Q: Which surface of this GNAT family protein, from Betaproteobacteria, does the minibinder cover?

Target: MNIRRLLVSDAPAVQALRLAGLLEAPTAFGSSHEEEKDWPTSVVATLLQHGVDLAFFGAFRAQSLIGAVAFDRERVTHRSHKGLIWGMYVLPDYRSMGVARALLAHLLAFAADVPGVRQLNATVNSGNAIALRLFESFGFRAFGVEPDAMFIAGQFHSETHLCLHLSSTSTR

Starting binder: KKYTRKSRKMLKLHAANQKVEKAIKKLQDKAGVDSEEGKAVKKLADKGSYERKEKVRAILMEGIR

Structure prediction before any mutation:
């Protein structure tokens, strides 16, 4: 298994993975399959070439993309010390093999070198105990539960908000 | 075809962005990529490129916490 930053040339694979996730695990995403299924692949390509404020990381088995996650720095001046983690998804056949753990570890190493970023925030469906334990194992701490955060297939879902303060005191 | 509101916004923005990028490339080709004019056009266009990418990201993030 190889973890690396996703590039513009990965856009078809990234889009296919994201669309698969939107269909298979809708509670893991804020967007729906219906909202994204008709986007041209060049939209994904645009996101992949964004720069230092938005970075996607992928897990590969051989040449096949099997999981991904995004780092997304807050743009507003008063919030620019914060990075968001979103879009974490691993194909069902590759779960319980340390893929999500490796993706998150890689993202954290990247974020530690982004000047001025001092904390990371993540949001997880409150019913996803595996994802919650994963984030907590990296030192994330839950600080709130948002009731009825999403309404999917006739059911309301709460979301747990987590934060990790990066130990670096650098203000680069 | 019937599209969601979010999908319509993205498709419209993407089409507009492609038109701008095509126009910029035409200007660069006319001036020559390595000419002083072509380099100046590229520098000005790069500032707008970040803003166009940000608009794409903003539509994606609608409804994401």
């Amino acid at each position: 298994m190889n973890i690396r930053r996703l590039l513009v040339s990965d856009a078809p694979a990234v889009q296919a993975l994201r669309l698969a996730g939107l269909l298979e695990a809708p509670t893991a995403f804020g967007s729906s399959h219906e909202e994204e299924k008709d986007w041209p692949t060049s939209v994904v390509a645009t996101l992949l070439q964004h720069g230092v404020d938005l970075a996607f990381f992928g897990a590969f088995r051989a040449q096949s993309l099997i999981g991904a996650v995004a780092f997304d720095r807050e743009r507003v001046t008063h919030r620019s010390h914060k990075g968001l983690i979103w879009g974490m998804y691993v194909l069902p056949d590759y779960r319980s093999m340390g893929v999500a753990r490796a993706l998150l570890a890689h993202l954290l190493a990247f974020a530690a070198d982004v000047p001025g970023v001092r904390q990371l925030n993540a949001t997880v469906n409150s019913g996803n105990a595996i994802a919650l334990r994963l984030f907590e194992s990296f030192g994330f701490r839950a600080f709130g539960v948002e009731p009825d955060a999403m309404f999917i297939a006739g059911q309301f879902h709460s979301e747990t908000h987590l934060c990790l303060h990066l130990s670096s005191t650098s203000t680069r | 075809k019937k599209y969601t509101r979010k999908s319509r916004k993205m498709l419209k923005l993407h089409a507009a962005n492609q038109k701008v990028e095509k126009a910029i490339k035409k200007l660069q080709d006319k001036a020559g990529v390595d000419s002083e004019e072509g380099k100046a056009v590229k520098k000005l266009a790069d500032k707008g490129s970040y803003e166009r990418k940000e608009k794409v990201r903003a539509i994606l993030m609608e409804g994401i916490r």

A: Its opening loop and first helix lie along the target's E34 to V43. Its second helix crosses target T46, L47, L54 and W86, beside the charged D72 and R75. Every structure and binding outcome here comes from computation, not experiment. Mutations are on the binder, and each mutant is compared with the current lead, the best design so far.

Q: Is M61E with I64V harmful or helpful?

A: Very harmful, the predictions suggest. M61, on the second helix, rests on target W86, and I64, in the tail, on target G30. The mutant has no reliable pose. Glutamate may suit that aromatic surface poorly, but valine could also be responsible.

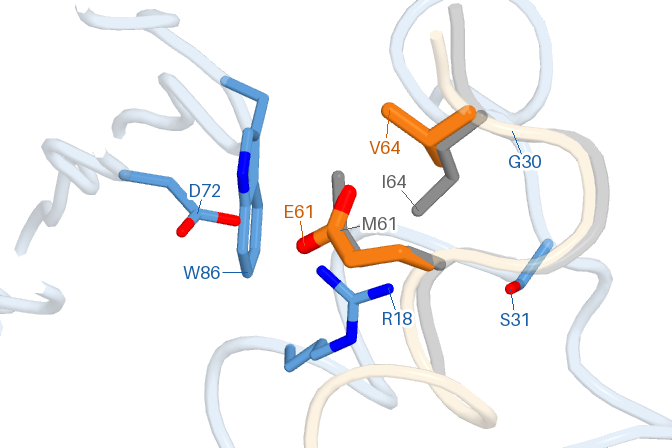
M61E and I64V near target G30 and W86, with old side chains gray, new ones orange and target residues blue. Dashes in these pictures mark polar contacts in a single prediction; the discussion ignores those that don't recur across predictions.

Q: Does the T4V, K6R, Y50H mutant lose or gain affinity?

A: It is predicted to lose a great deal. T4 lies against target E34 and E35, while K6 hydrogen-bonds to target S31 and Y50 to target D53. All these contacts could change, and no dependable pose shows which matters.

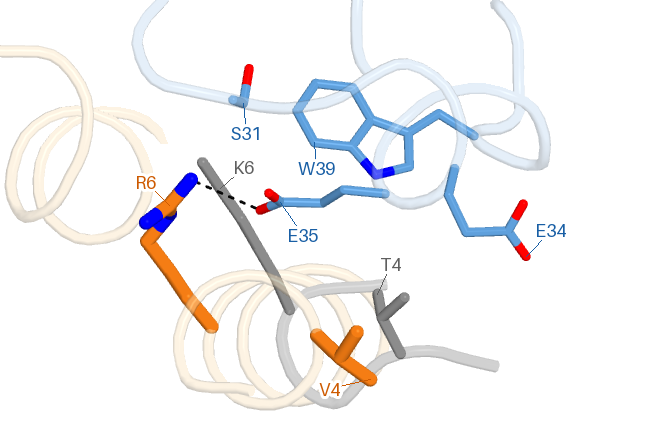
K6R and T4V with target S31, E34, E35 and W39.

Q: Does R57L strengthen binding?

A: No, modelled binding gets far weaker, with no trustworthy pose. On the second helix, R57 touches target L54 and forms a salt bridge with target D72, though close to the like-charged R75. Leucine cannot make that bridge, which may matter in this design.

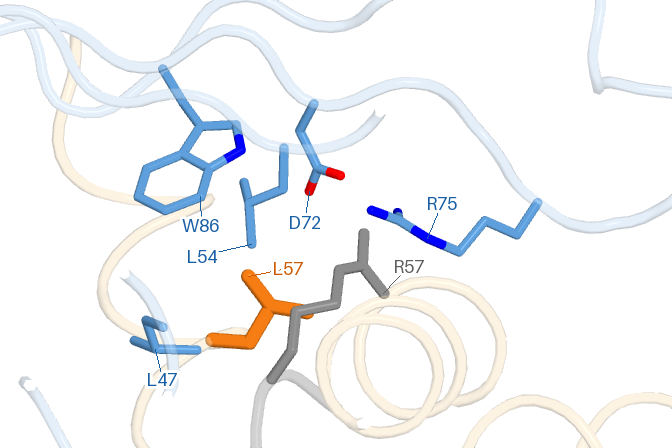
R57L among target L47, L54, D72, R75 and W86.

Q: Do K1S, M10I and K53F together hurt or help?

A: They are expected to hurt badly. K1 pairs with target D38, M10 sits on target W39 and V43, and K53 hydrogen-bonds to target Q49's backbone. Serine and phenylalanine give up those lysine interactions, but the mutant's placement is too uncertain to explain the loss.

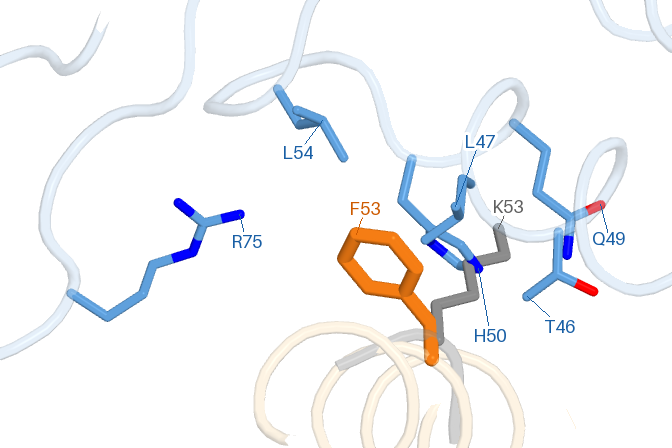
K53F with target T46, Q49 and H50.

Q: Is affinity lost or gained with M10Q and E54Q?

A: Much is lost, by prediction, and no credible pose emerges. Glutamine puts a polar group where M10 meets the target's hydrophobic W39 and V43, and removes the charge pairing binder E54 with target R75. Either could be costly.

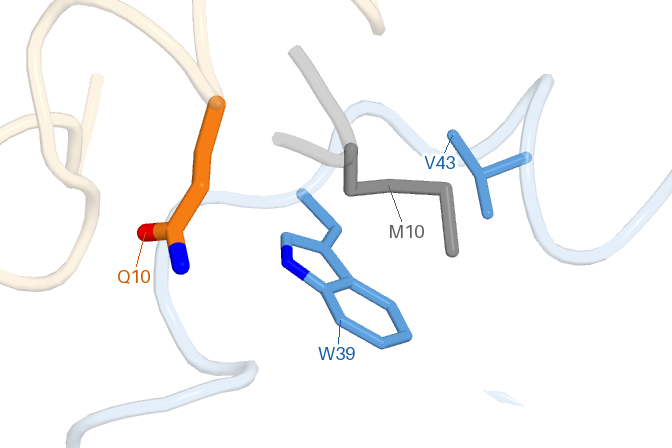
M10Q, laid onto the earlier design's pose, with target W39 and V43.

Q: Does Y50I with I64H make binding stronger?

A: Yes, computed binding strengthens, and this becomes the current lead. Isoleucine gives up tyrosine's contacts with target H50 and D53, while histidine stays on target G30. Binder K53 gains a backbone hydrogen bond to target H50 as binder E54 loses its bond there. These exchanges don't clearly explain the gain.

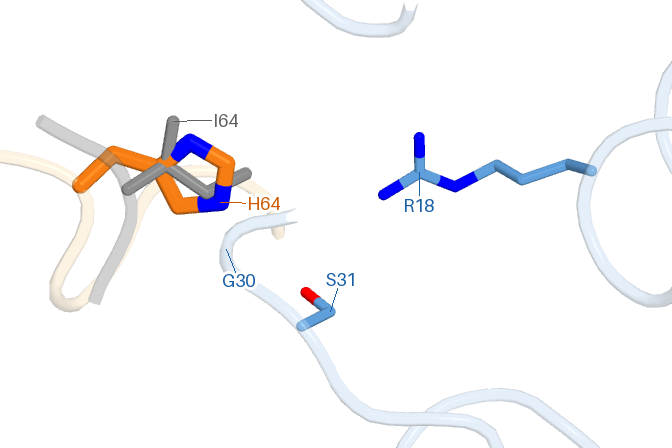
I64H with target R18, G30 and S31.

Q: Is M61V with R65K harmful or helpful?

A: Apparently very harmful, with no convincing pose predicted. Short, branched valine may not reach target W86 as methionine does, and it suits helices less well. Terminal R65 only grazes target E74, but its replacement can't be excluded as a cause.

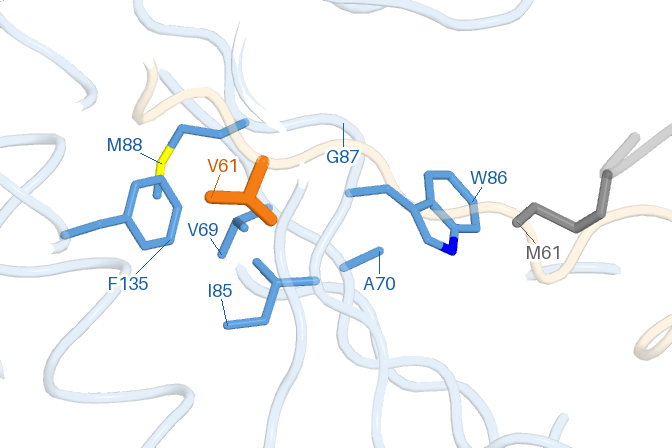
M61V, laid onto the earlier design's pose, near target I85, W86 and G87.

Q: Does the R52Y mutant lose or gain affinity?

A: It gains predicted affinity and becomes the current lead. R52, on the second helix, has no lasting target contact, whereas tyrosine settles against target T46. The ring's added contact surface probably explains the gain, although binder H14 packs less against target S42.

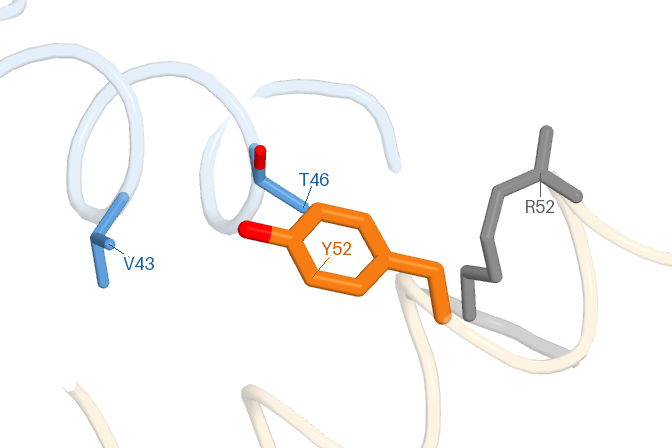
R52Y with target V43 and T46.

Q: Do K6L and M61L strengthen binding?

A: No, it is modelled as much weaker. The leucines keep contact with target E35 and W86 respectively, but L6 cannot make lysine's hydrogen bond to target S31. Binder K53 and V56 also leave target T46. Those losses may outweigh a new backbone bond between binder G63 and target S31.

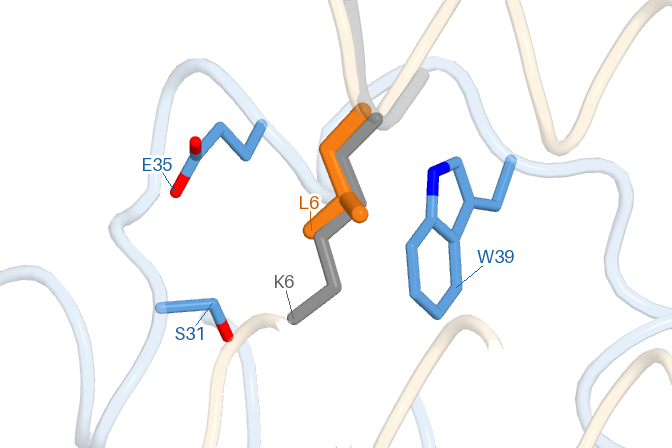
K6L with target S31, E35 and W39.

Q: Is K6P with H14N damaging or useful?

A: Severely damaging, according to the prediction, with no reliable pose. Proline removes the side-chain bond to target S31 and may distort the first helix. Asparagine may fall short of target P40, S42 and V43, which H14 reaches.

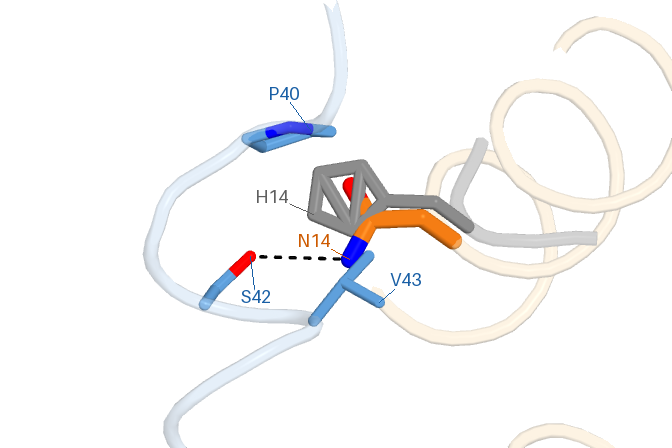
H14N with target P40, S42 and V43.

Q: On the current lead, does R57L lose or gain affinity?

A: It loses heavily in the prediction, again without a dependable pose. Arginine still bridges to target D72 and lies against target L54 and R75. Leucine alone seems unable to compensate here.

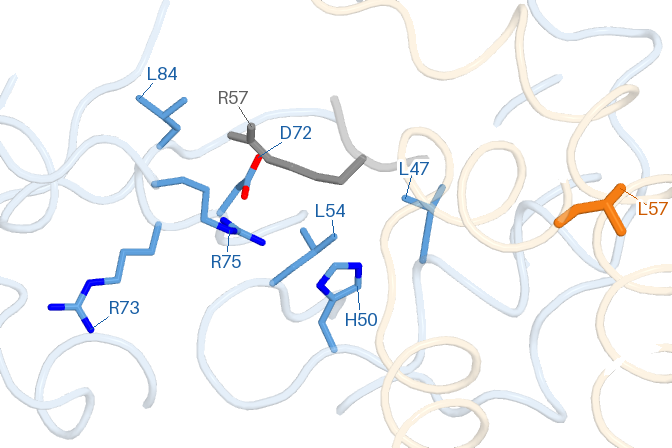
R57L, laid onto the earlier design's pose, with target L54, D72 and R75.

Q: Does R57L strengthen binding when combined with G48S and I50Y?

A: Yes, predicted binding strengthens, making this the current lead. L57 trades the salt bridge for a hydrophobic seat on target L47, L54 and W86, and binder S49 gains a hydrogen bond to target Q49. S48 makes no lasting contact, and Y50 only brushes target D53 and R75. Since R57L alone fares badly, it seems to need this setting; serine replacing glycine might steady the helix.

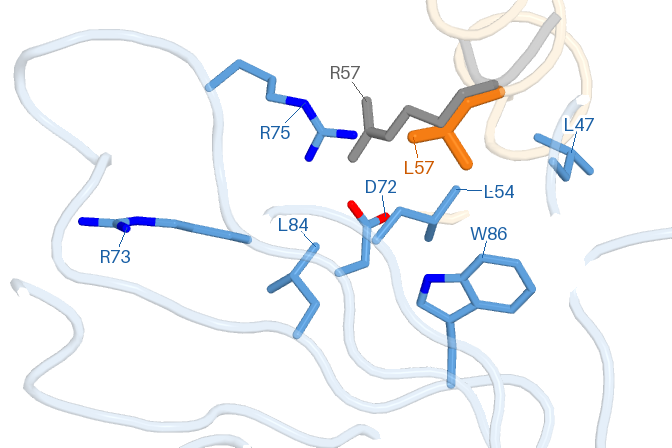
R57L with target L47, L54, D72 and W86.

Q: Is S7Y with L11V harmful or helpful?

A: Very harmful, the modelling suggests. On the first helix, tyrosine packs against target D38, which serine only skims, but shorter valine loses leucine's contact with target P40. Binder Y3 leaves target D38, and H14 loses target P40 and its bond to S42. The helix seems less well seated.

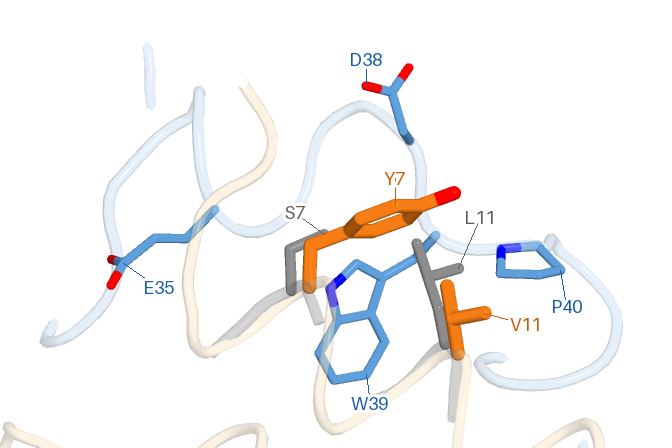
S7Y and L11V with target E35, D38, W39 and P40.

Q: Does the M61K mutant lose or gain affinity?

A: Neither, by prediction, so the current lead stays. Lysine exchanges methionine's contact with target W86 for a salt bridge to target D72, while binder K53 loses its hold on target Q49 and L54. The changes appear to cancel.

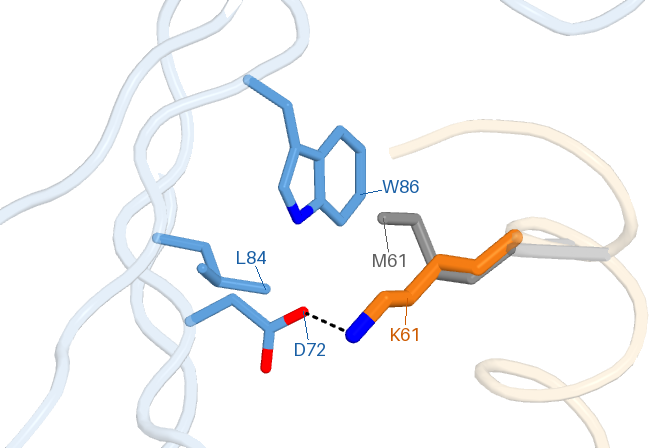
M61K with target D72, L84 and W86.

Q: Does L60I strengthen binding?

A: No, computed binding gets weaker. Isoleucine keeps leucine's contacts with target W39 and W86 and adds L47. However, binder K53 loses target Q49 and L54, and H64 leaves target G30. Branching beside the backbone may nudge the second helix.

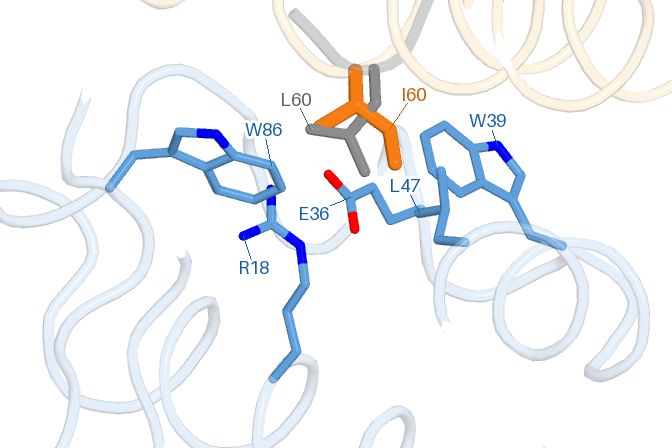
L60I with target W39, L47 and W86.

Q: Do L11E, Y50S and L57Y together hurt or help?

A: They are predicted to hurt greatly. E11 loses target P40, and S50 loses tyrosine's faint contacts. Y57 hydrogen-bonds to target D72 but abandons target L47 and W86. Lost hydrophobic contact on both helices is a plausible cause.

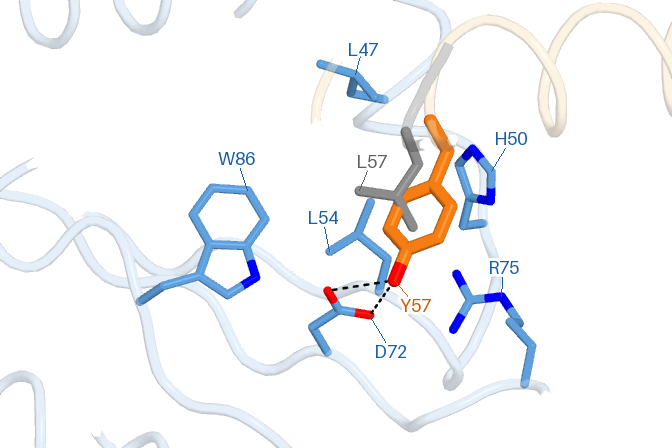
L57Y with target L47, L54, D72, R75 and W86.

Q: Is affinity lost or gained with Y3W, K6Q and L60G?

A: A large loss is expected, and the pose is unresolved. Y3 lies on target D38, K6 bonds to target S31, and L60 rests on target W39 and W86. Glycine removes that last side chain and may loosen the helix, though the other mutations could contribute.

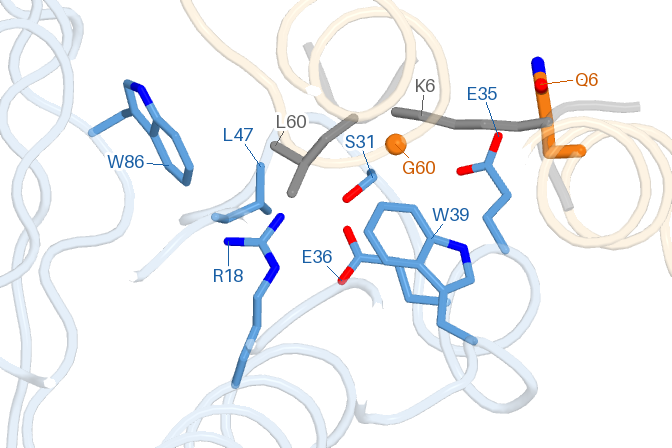
L60G and K6Q with target S31, E35, W39 and W86.

Q: Does Y50W with L57V make binding stronger?

A: No, it is predicted to weaken. W50 finds no steady partner, and V57 only grazes target L47, L54 and D72, no longer reaching W86. Binder V56 also leaves target T46. Valine may be too short for this seat.

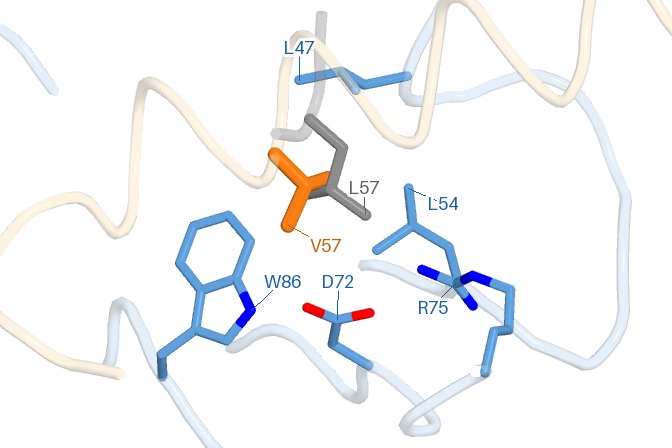
L57V with target L47, L54, D72 and W86.

Q: Is Y52M harmful or helpful?

A: Very harmful, by prediction. The binder shifts, and methionine meets target W39 instead of tyrosine's partner, T46. Binder K53, V56 and L57 lose target Q49, T46 and L47 respectively. The rigid ring may help position the second helix.

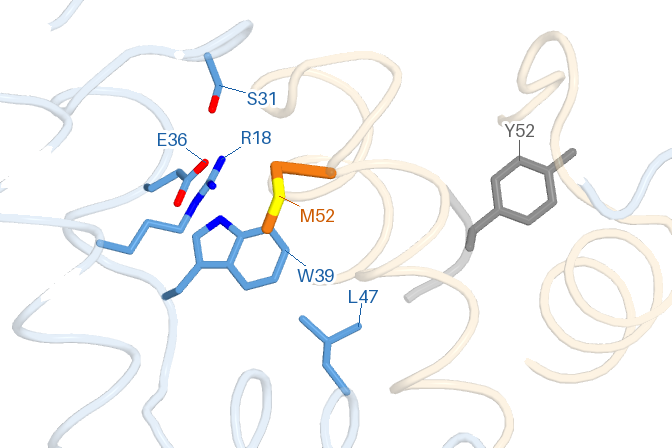
Y52M, with the old binder laid onto the new pose, near target W39 and L47.

Q: Which design is best overall?

A: The one carrying G48S, R52Y, R57L and I64H, with position 50 back to tyrosine. Its interface is modelled with confidence, and it is predicted to bind far better than the start.

Best design: KKYTRKSRKMLKLHAANQKVEKAIKKLQDKAGVDSEEGKAVKKLADKSSYEYKEKVLAILMEGHR

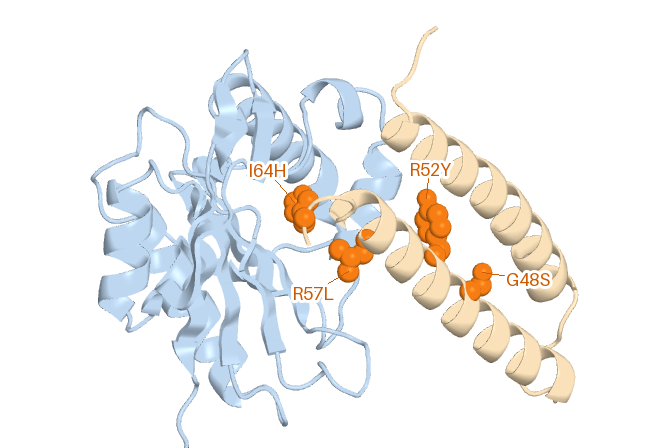
The final complex, with the target pale blue, the binder pale orange and side chains differing from the start as orange spheres.

Q: What does this target want from a binder?

A: The predictions favor a hydrophobic second-helix face, with binder V56, L57, L60 and M61 covering target V43, L47, L54, W39 and W86, and tyrosine at 52 against target T46. Leucine at 57 is favored only alongside the changes at 48 and 50, while 61 also tolerates lysine reaching target D72.

On the first helix, the favored design keeps hydrophobic M10 and L11 over target W39, V43 and P40. Polar contacts line the edges: binder K6 to target S31, H14 to target S42, S49 and K53 to target Q49, and E54 to target R75.

The predictions disfavor methionine at 52, isoleucine at 60, and R57L alone. Replacing K6, M10 or L11, or putting valine or tyrosine at 57, also looks risky, though that evidence comes only from combined mutations.